Scientist: A lone tryptophan sits between a glutamate and a valine on a strand of our target, a bacterial Nudix hydrolase domain-containing protein. The binder is an 88-residue minibinder.

The target sequence is MKTVEGLTISNEKIIINVDDLYFRPSIYAIIIKDNQLLMTKFGDYGYFLPGGGIDLGENHMETLVRELKEETGYTVEVGDLLDIQTAFVKSPVKEKYSHTIKIFYRAEIVSENPEDIKLTESENILNVTQEWVDLSEVENLKMAGDDGKLLEIVKNCIKK

The starting binder is GIDSFELNPNGDPDKNRQLLDAEVSYKGKKFELKVYGKHDKDDDTIVGKIFAKNGKRKISKNFIADDEDELADTVYELAEEFADRLFN

Predicted complex (target, then binder):
């Protein structure tokens, strides 16, 4: 029986049977403005980036623009591809194990319309908030479902 | 907690309205608070967004209030939570 090591949203390492994995790529935005990074906080679990899973039949860049609009009310222009990472994660709200490819893009805010925001059941259950975090403080944050790889991406963005 | 504030009910309730744009005090410290919201077309709920900002931090959340009668309490509770996070 083939297994892989994955993470929970609390960064707990778990062993997952490959037969239980559900493949779903995901896409996230790195948005930096006024020396701050836009982040998503999942209640007390920790921080990550705005974005989400890519549904079958969706163009991934259009997915990113839509997810940002729905989560934050921001309309963004998608920039450079920054990184691609494999991850194995347990859903925080369902007994489900994802084999995801996390796709990270730089993006910039071009406008804001709070009317575009849509709250999902999962966001409500997890008490999801958005926060602008000073770049110098990102390394001190507890990340949700991330074992330090996000910080490497952010540091590489700052160096440029 | 925070000092009291009142939401501004002006404008079309079926469209996203700015319900508050104010400076608020929390234990002698000041922060900016902005609130937007509108009626959900399918029921009496109010969907909206709340933003809280001090000199270094800005936090926001999408929210749902059960109806207009509960809106002020919902916003007040979120504003107090956000004030605590901004300064602690």
């Amino acid at each position: 029986m083939k297994t892989v090591e994955g993470l929970t949203i609390s960064n707990e390492k778990i062993i997952i049977n490959v037969d239980d994995l559900y493949f779903r790529p995901s896409i996230y935005a790195i948005i930096i403005k006024d020396n701050q990074l836009l982040m998503t906080k999942f209640g007390d679990y920790g921080y990550f980036l705005p974005g989400g899973g890519i549904d079958l039949g969706e163009n991934h860049m259009e997915t990113l623009v839509r997810e940002l609009k729905e989560e934050t009310g921001y309309t963004v222009e998608v920039g450079d591809l920054l990184d691609i990472q494999t991850a194995f994660v347990k859903s925080p709200v369902k007994e489900k194990y994802s084999h995801t490819i996390k796709i990270f893009y730089r993006a910039e805010i071009v406008s804001e319309n709070p009317e575009d925001i849509k709250l999902t059941e999962s966001e409500n259950i997890l008490n999801v908030t958005q926060e602008w975090v000073d770049l110098s403080e990102v390394e001190n944050l507890k990340m949700a479902g991330d074992d330090g790889k996000l910080l490497e991406i952010v540091k590489n963005c700052i160096k440029k | 907690g925070i000092d009291s504030f009142e939401l501004n009910p002006n404008g079309d309730p079926d469209k996203n309205r700015q319900l508050l744009d104010a400076e608020v005090s929390y234990k002698g410290k000041k922060f900016e608070l902005k609130v937007y919201g509108k009626h959900d077309k399918d029921d009496d709920t109010i969907v909206g967004k709340i933003f809280a900002k001090n000199g270094k931090r800005k936090i926001s959340k999408n929210f749902i209030a059960d109806d207009e009668d509960e809106l002020a309490d919902t916003v007040y509770e979120l504003a107090e939570e956000f004030a605590d996070r901004l300064f602690n």

Colleague: Every structure and outcome here is computed, with the effects of replacements inferred from predicted interfaces rather than measured. The starting binder has no reliable placement on the target.

Scientist: The first candidate changes the binder's K to R at positions 49 and 56. Gain, loss or no change?

Colleague: A large predicted gain. R49, on the binder's third strand, hydrogen bonds to the target's E71 backbone and Q130, and rests against T72 and I117. R56, in a loop, forms a salt bridge with target D134, hydrogen bonds to the D34 backbone, and lies against Q36, bonding to it through its own backbone. Arginine keeps lysine's charge but offers more hydrogen bond donors, which may explain the gain, though neither replacement can take sole credit. This becomes the running best.

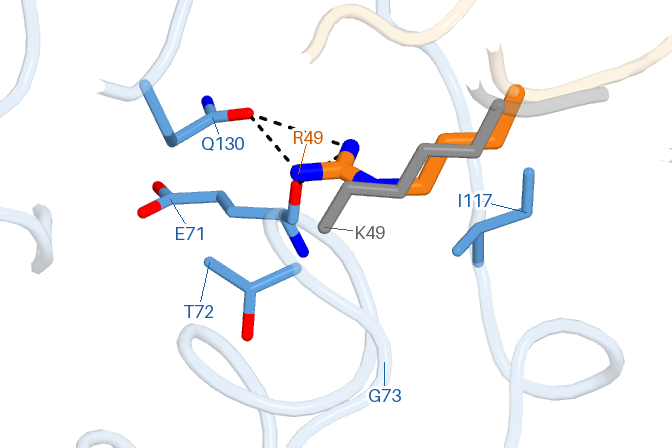
K to R at position 49, with the old side chain gray, the new one orange, and target E71, T72, G73, I117 and Q130 blue. The close-ups each come from a single predicted structure, whose polar contacts are dashed; only those that persist from model to model count as bonds in the text.

Scientist: What happens to affinity with F to W at position 82?

Colleague: Predicted affinity falls sharply, and the binder no longer docks convincingly. F82, on the binder's helix, sits against target T129. Tryptophan is also aromatic, but its larger ring system may not fit there.

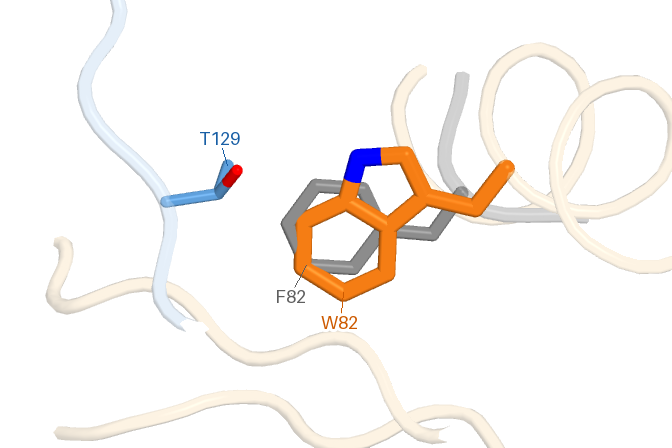
F to W at position 82, beside target T129.

Scientist: What's the verdict on R to E at position 49 with E to L at position 81?

Colleague: Unfavorable: much weaker predicted binding, with no dependable pose. Glutamate cannot donate R49's hydrogen bond to the target's E71 backbone, and it brings negative charge to an acidic area. Leucine cannot make the helix residue E81's hydrogen bond to target N127. Either could contribute.

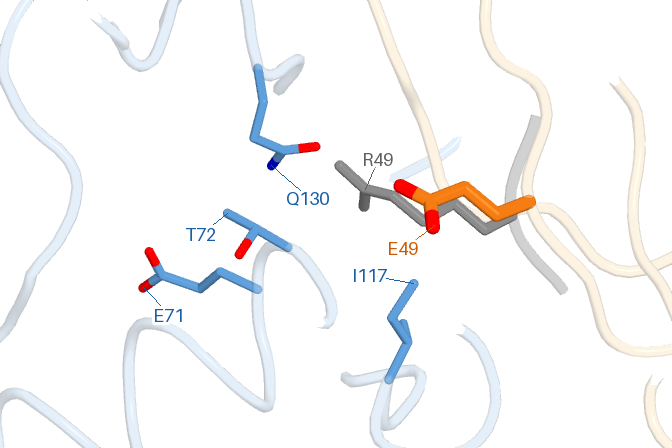
R to E at position 49, with target E71, T72, I117 and Q130.

Scientist: Gain, loss or no change from I to H at position 59 and N to D at position 62?

Colleague: A large predicted loss, leaving the placement uncertain. Both lie on the binder's fourth strand. I59 leans on target E131, while N62 hydrogen bonds to the E70 backbone and touches I117 and L119. Aspartate lacks asparagine's donor group, a plausible cause, but the more polar histidine could matter too.

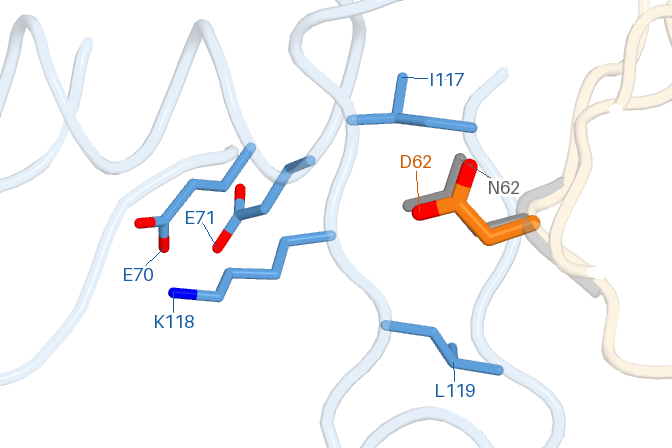
N to D at position 62, laid onto the earlier pose, with target E70, E71, I117, K118 and L119.

Scientist: How does affinity respond to R to W at position 49 alone?

Colleague: It is predicted to fall steeply, and no trustworthy pose remains. Tryptophan could offer nonpolar surface to target T72 and I117, but its rigid, uncharged ring probably cannot reproduce arginine's bonds to E71 and Q130.

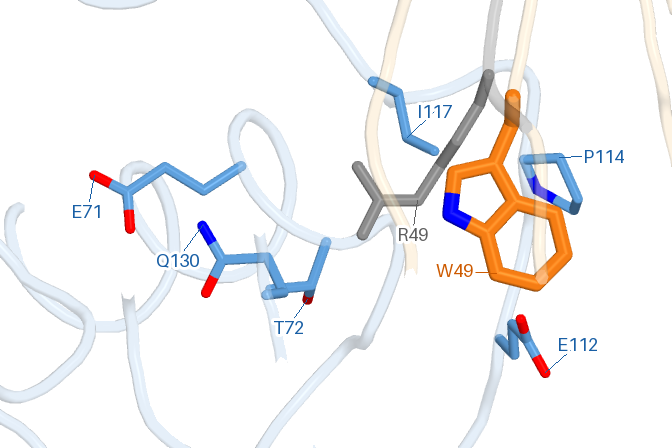
R to W at position 49, with target E71, T72, E112, P114, I117 and Q130.

Scientist: And the verdict on F to K at position 82?

Colleague: Unfavorable: binding is expected to be far weaker, and the docking is unresolved. A flexible, charged chain replaces the ring against target T129. Since tryptophan also fares badly, I infer that phenylalanine's particular size and shape matter, for that contact or for the binder's own fold.

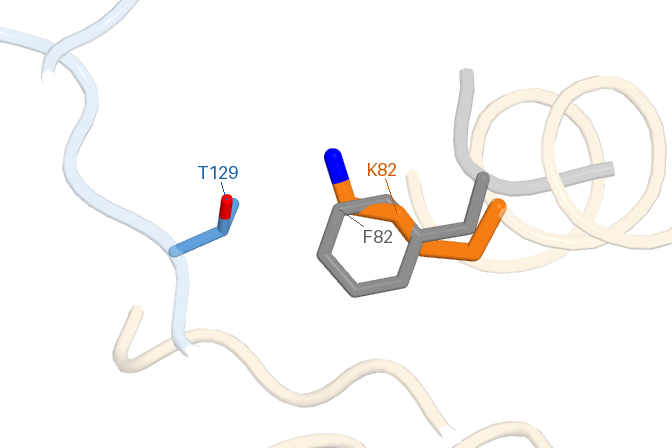
F to K at position 82, near target T129.

Scientist: Gain, loss or no change from R to K at position 57?

Colleague: Essentially no predicted change. R57, on the fourth strand, forms a salt bridge with target E131, whereas lysine finds no lasting partner. The binder's E81 also loses its hydrogen bond to target N127. Both interactions appear dispensable here, but the running best keeps R57.

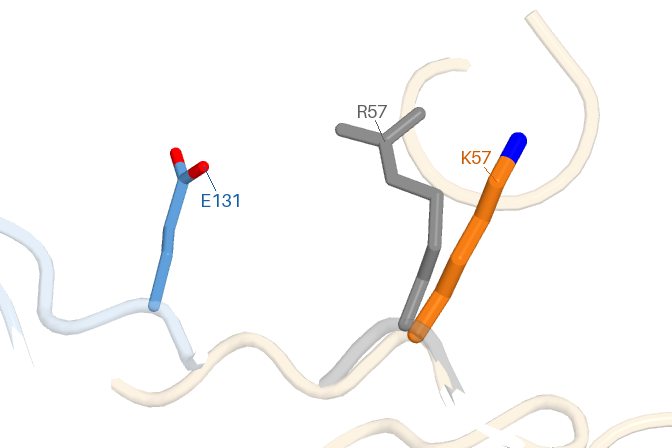
R to K at position 57, with target E131.

Scientist: What happens to affinity with R to N at position 49, I to F at position 59 and K to Q at position 61?

Colleague: Modelled affinity drops heavily, with no settled pose. Asparagine is probably too short for R49's contacts, and phenylalanine adds bulk against target E131. K61, on the fourth strand, hydrogen bonds to target N127 and lies along T129; glutamine is shorter and neutral. Their effects cannot be separated.

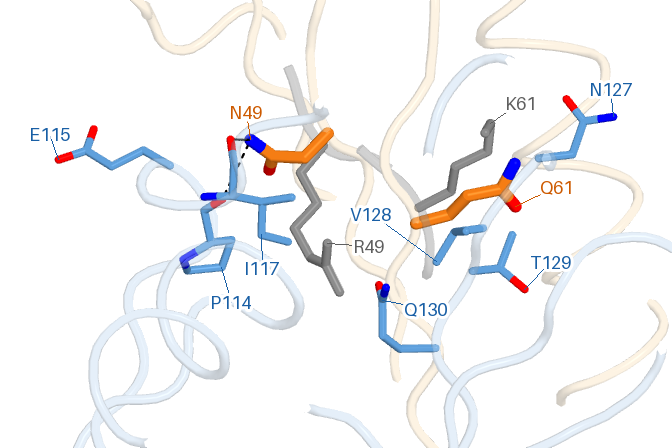
R to N at position 49 and K to Q at position 61, with target P114, E115, I117 and N127 through Q130.

Scientist: What's the verdict on R to Y at position 49?

Colleague: Unfavorable: far weaker predicted binding and no credible placement. Tyrosine's hydroxyl seems a poor substitute for arginine's contacts with target E71 and Q130. All the variants here fit a preference for a long, positive side chain with several donors.

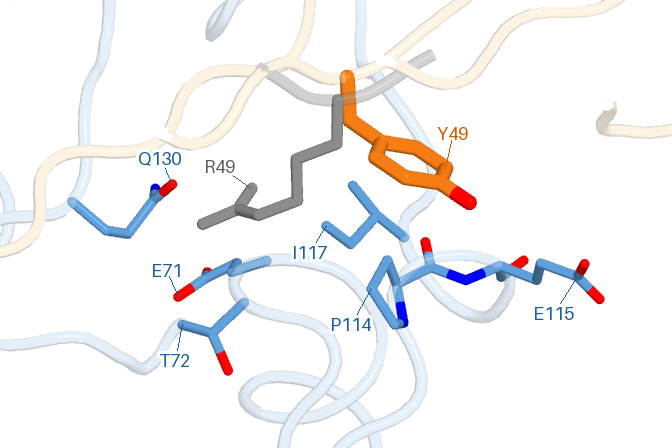
R to Y at position 49, with target E71, T72, P114, E115, I117 and Q130.

Scientist: Gain, loss or no change from K to M at position 58, N to Y at position 62 and F to N at position 82?

Colleague: A large computed loss, and the pose becomes unreliable. The binder's K58 lies against the target's tryptophan, W132, and their backbones hydrogen bond, which methionine could in principle preserve. Tyrosine may crowd N62's place by target E70, I117 and L119, while asparagine removes the ring against T129. No single cause stands out.

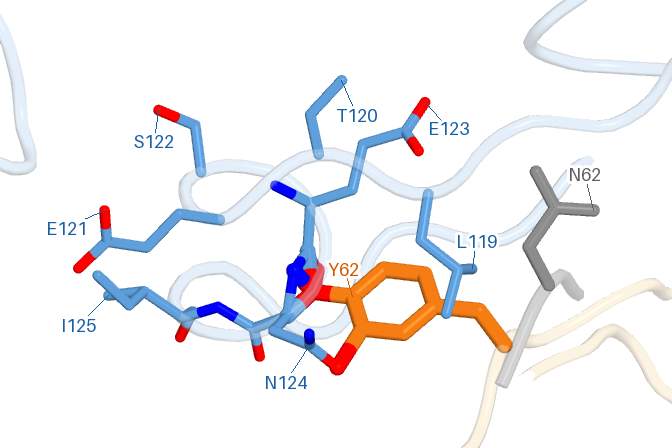
N to Y at position 62, with target L119 through I125.

Scientist: What does K to D at position 61 do to affinity?

Colleague: Predicted affinity falls a long way, with no clear docking. Aspartate reverses the charge and shortens the side chain, so it probably can neither bond to target N127 as lysine does nor cover T129.

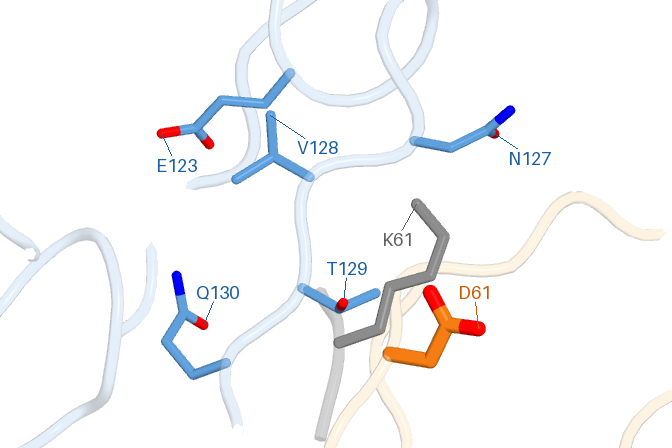
K to D at position 61, with target E123 and N127 through Q130.

Scientist: And the verdict on K to V at the same position?

Colleague: Unfavorable: much weaker modelled binding, again without a firm pose. Valine suits strands and is uncharged, so aspartate's negative charge is unlikely to be the whole story. Lysine's reach and positive tip seem to matter beside target N127 and T129.

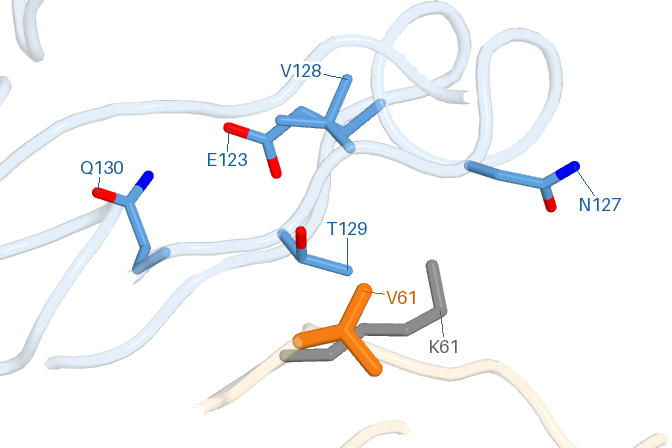
K to V at position 61, with target E123 and N127 through Q130.

Scientist: Gain, loss or no change from G to I at position 48 and R to Q at position 56?

Colleague: A large predicted loss, with the placement in doubt. The binder's G48, on the third strand, only grazes target I117, and there may be no room for isoleucine. Glutamine cannot form R56's salt bridge with target D134. Either or both could be responsible.

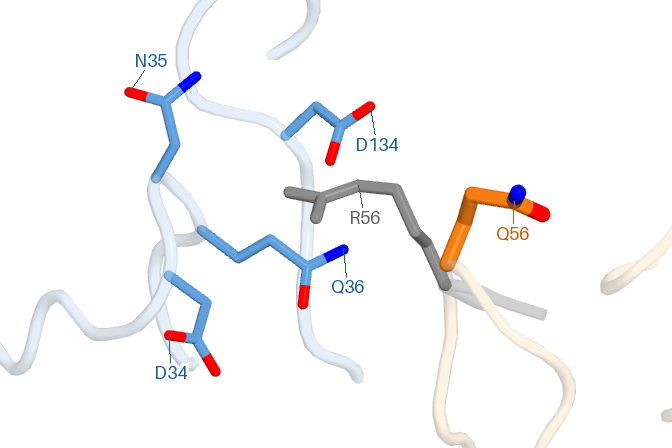
R to Q at position 56, with target D34, N35, Q36 and D134.

Scientist: What happens to affinity with V to L at position 47?

Colleague: Predicted affinity rises. Valine, on the third strand, has no consistent target contact, while the longer leucine just brushes target I117 and L119. A nonpolar side chain suits that patch, though such light contact may not fully explain the gain. This is now the running best.

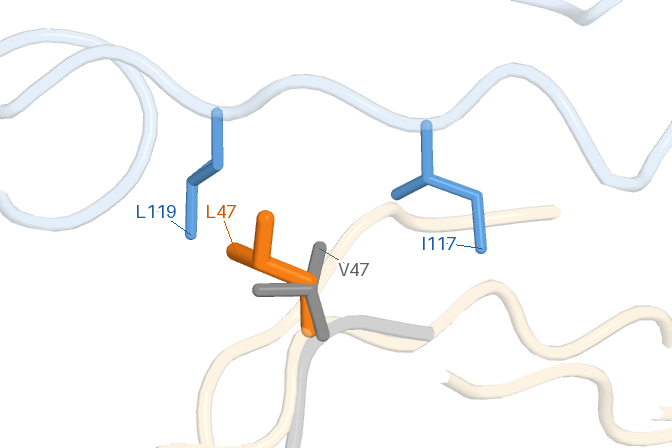
V to L at position 47, with target I117 and L119.

Scientist: What's the verdict on F to K at position 51, S to Q at position 60 and E to Q at position 81?

Colleague: Favorable: stronger predicted binding. On the third strand, position 51 trades a ring against target P114 for a salt bridge with E112. On the fourth, Q60 keeps serine's backbone hydrogen bond with target Q130, and its longer side chain adds one to the T72 backbone. Q81 gives up the bond to target N127. The new polar contacts plausibly outweigh the losses, but the credit belongs to the set. All three join the running best.

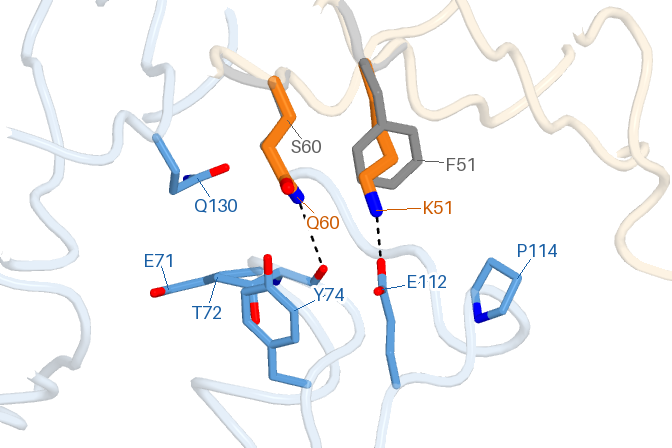
S to Q at position 60 and F to K at position 51, with target E71, T72, Y74, E112, P114 and Q130.

Scientist: Gain, loss or no change from K to R at position 58?

Colleague: No real change is predicted. Arginine keeps the backbone bond and side chain contact with target W132, and adds a hydrogen bond to Q36 that brings no evident benefit. K58 stays.

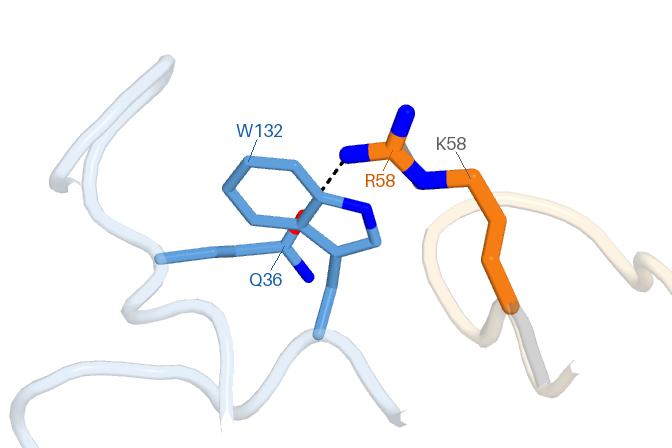
K to R at position 58, with target Q36 and W132.

Scientist: What happens to affinity with G to I at position 11?

Colleague: Predicted affinity holds steady. Neither residue in this binder loop makes lasting contact with the target, which probably explains the indifference. G11 stays.

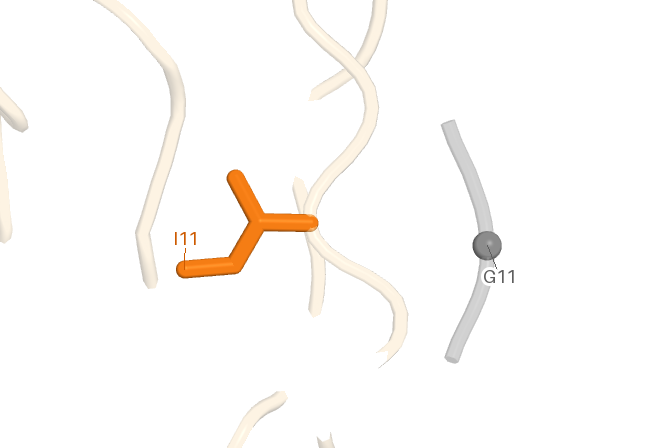
G to I at position 11, with the old binder laid onto the new pose and no target residue close enough to draw.

Scientist: So which design is best overall?

Colleague: The one carrying L47, R49, K51, R56, Q60 and Q81. It docks confidently and is predicted to bind far better than the start.

Its sequence is GIDSFELNPNGDPDKNRQLLDAEVSYKGKKFELKVYGKHDKDDDTILGRIKAKNGRRKIQKNFIADDEDELADTVYELAEQFADRLFN

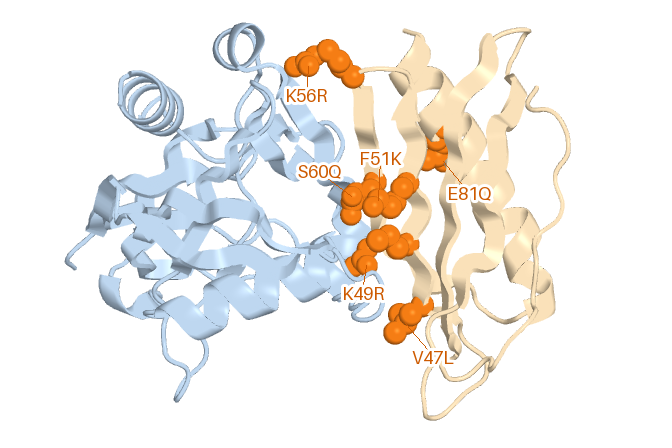
The final complex, with the target pale blue, the binder pale orange and side chains that differ from the start as orange spheres.

Scientist: What does this target want from a binder?

Colleague: The predictions favor a strand that pairs with the target's backbone at Q130 and W132, here through binder positions 60 and 58. They favor arginine at 49, which in the final design bonds to the backbones of target E70, P114 and D116. Lysine at 61 and phenylalanine at 82 suit target T129, and leucine at 47 suits the I117 and L119 patch.

With less certainty, since these change only alongside other positions, they favor positive side chains at 51 and 56 facing target E112 and D134, and amides at 60 and 62 donating to target backbone carbonyls. Positions 57 and 58 accept either lysine or arginine. The predictions argue against aromatic rings at 49, short or acidic residues at 61, and a larger ring or a charged chain at 82.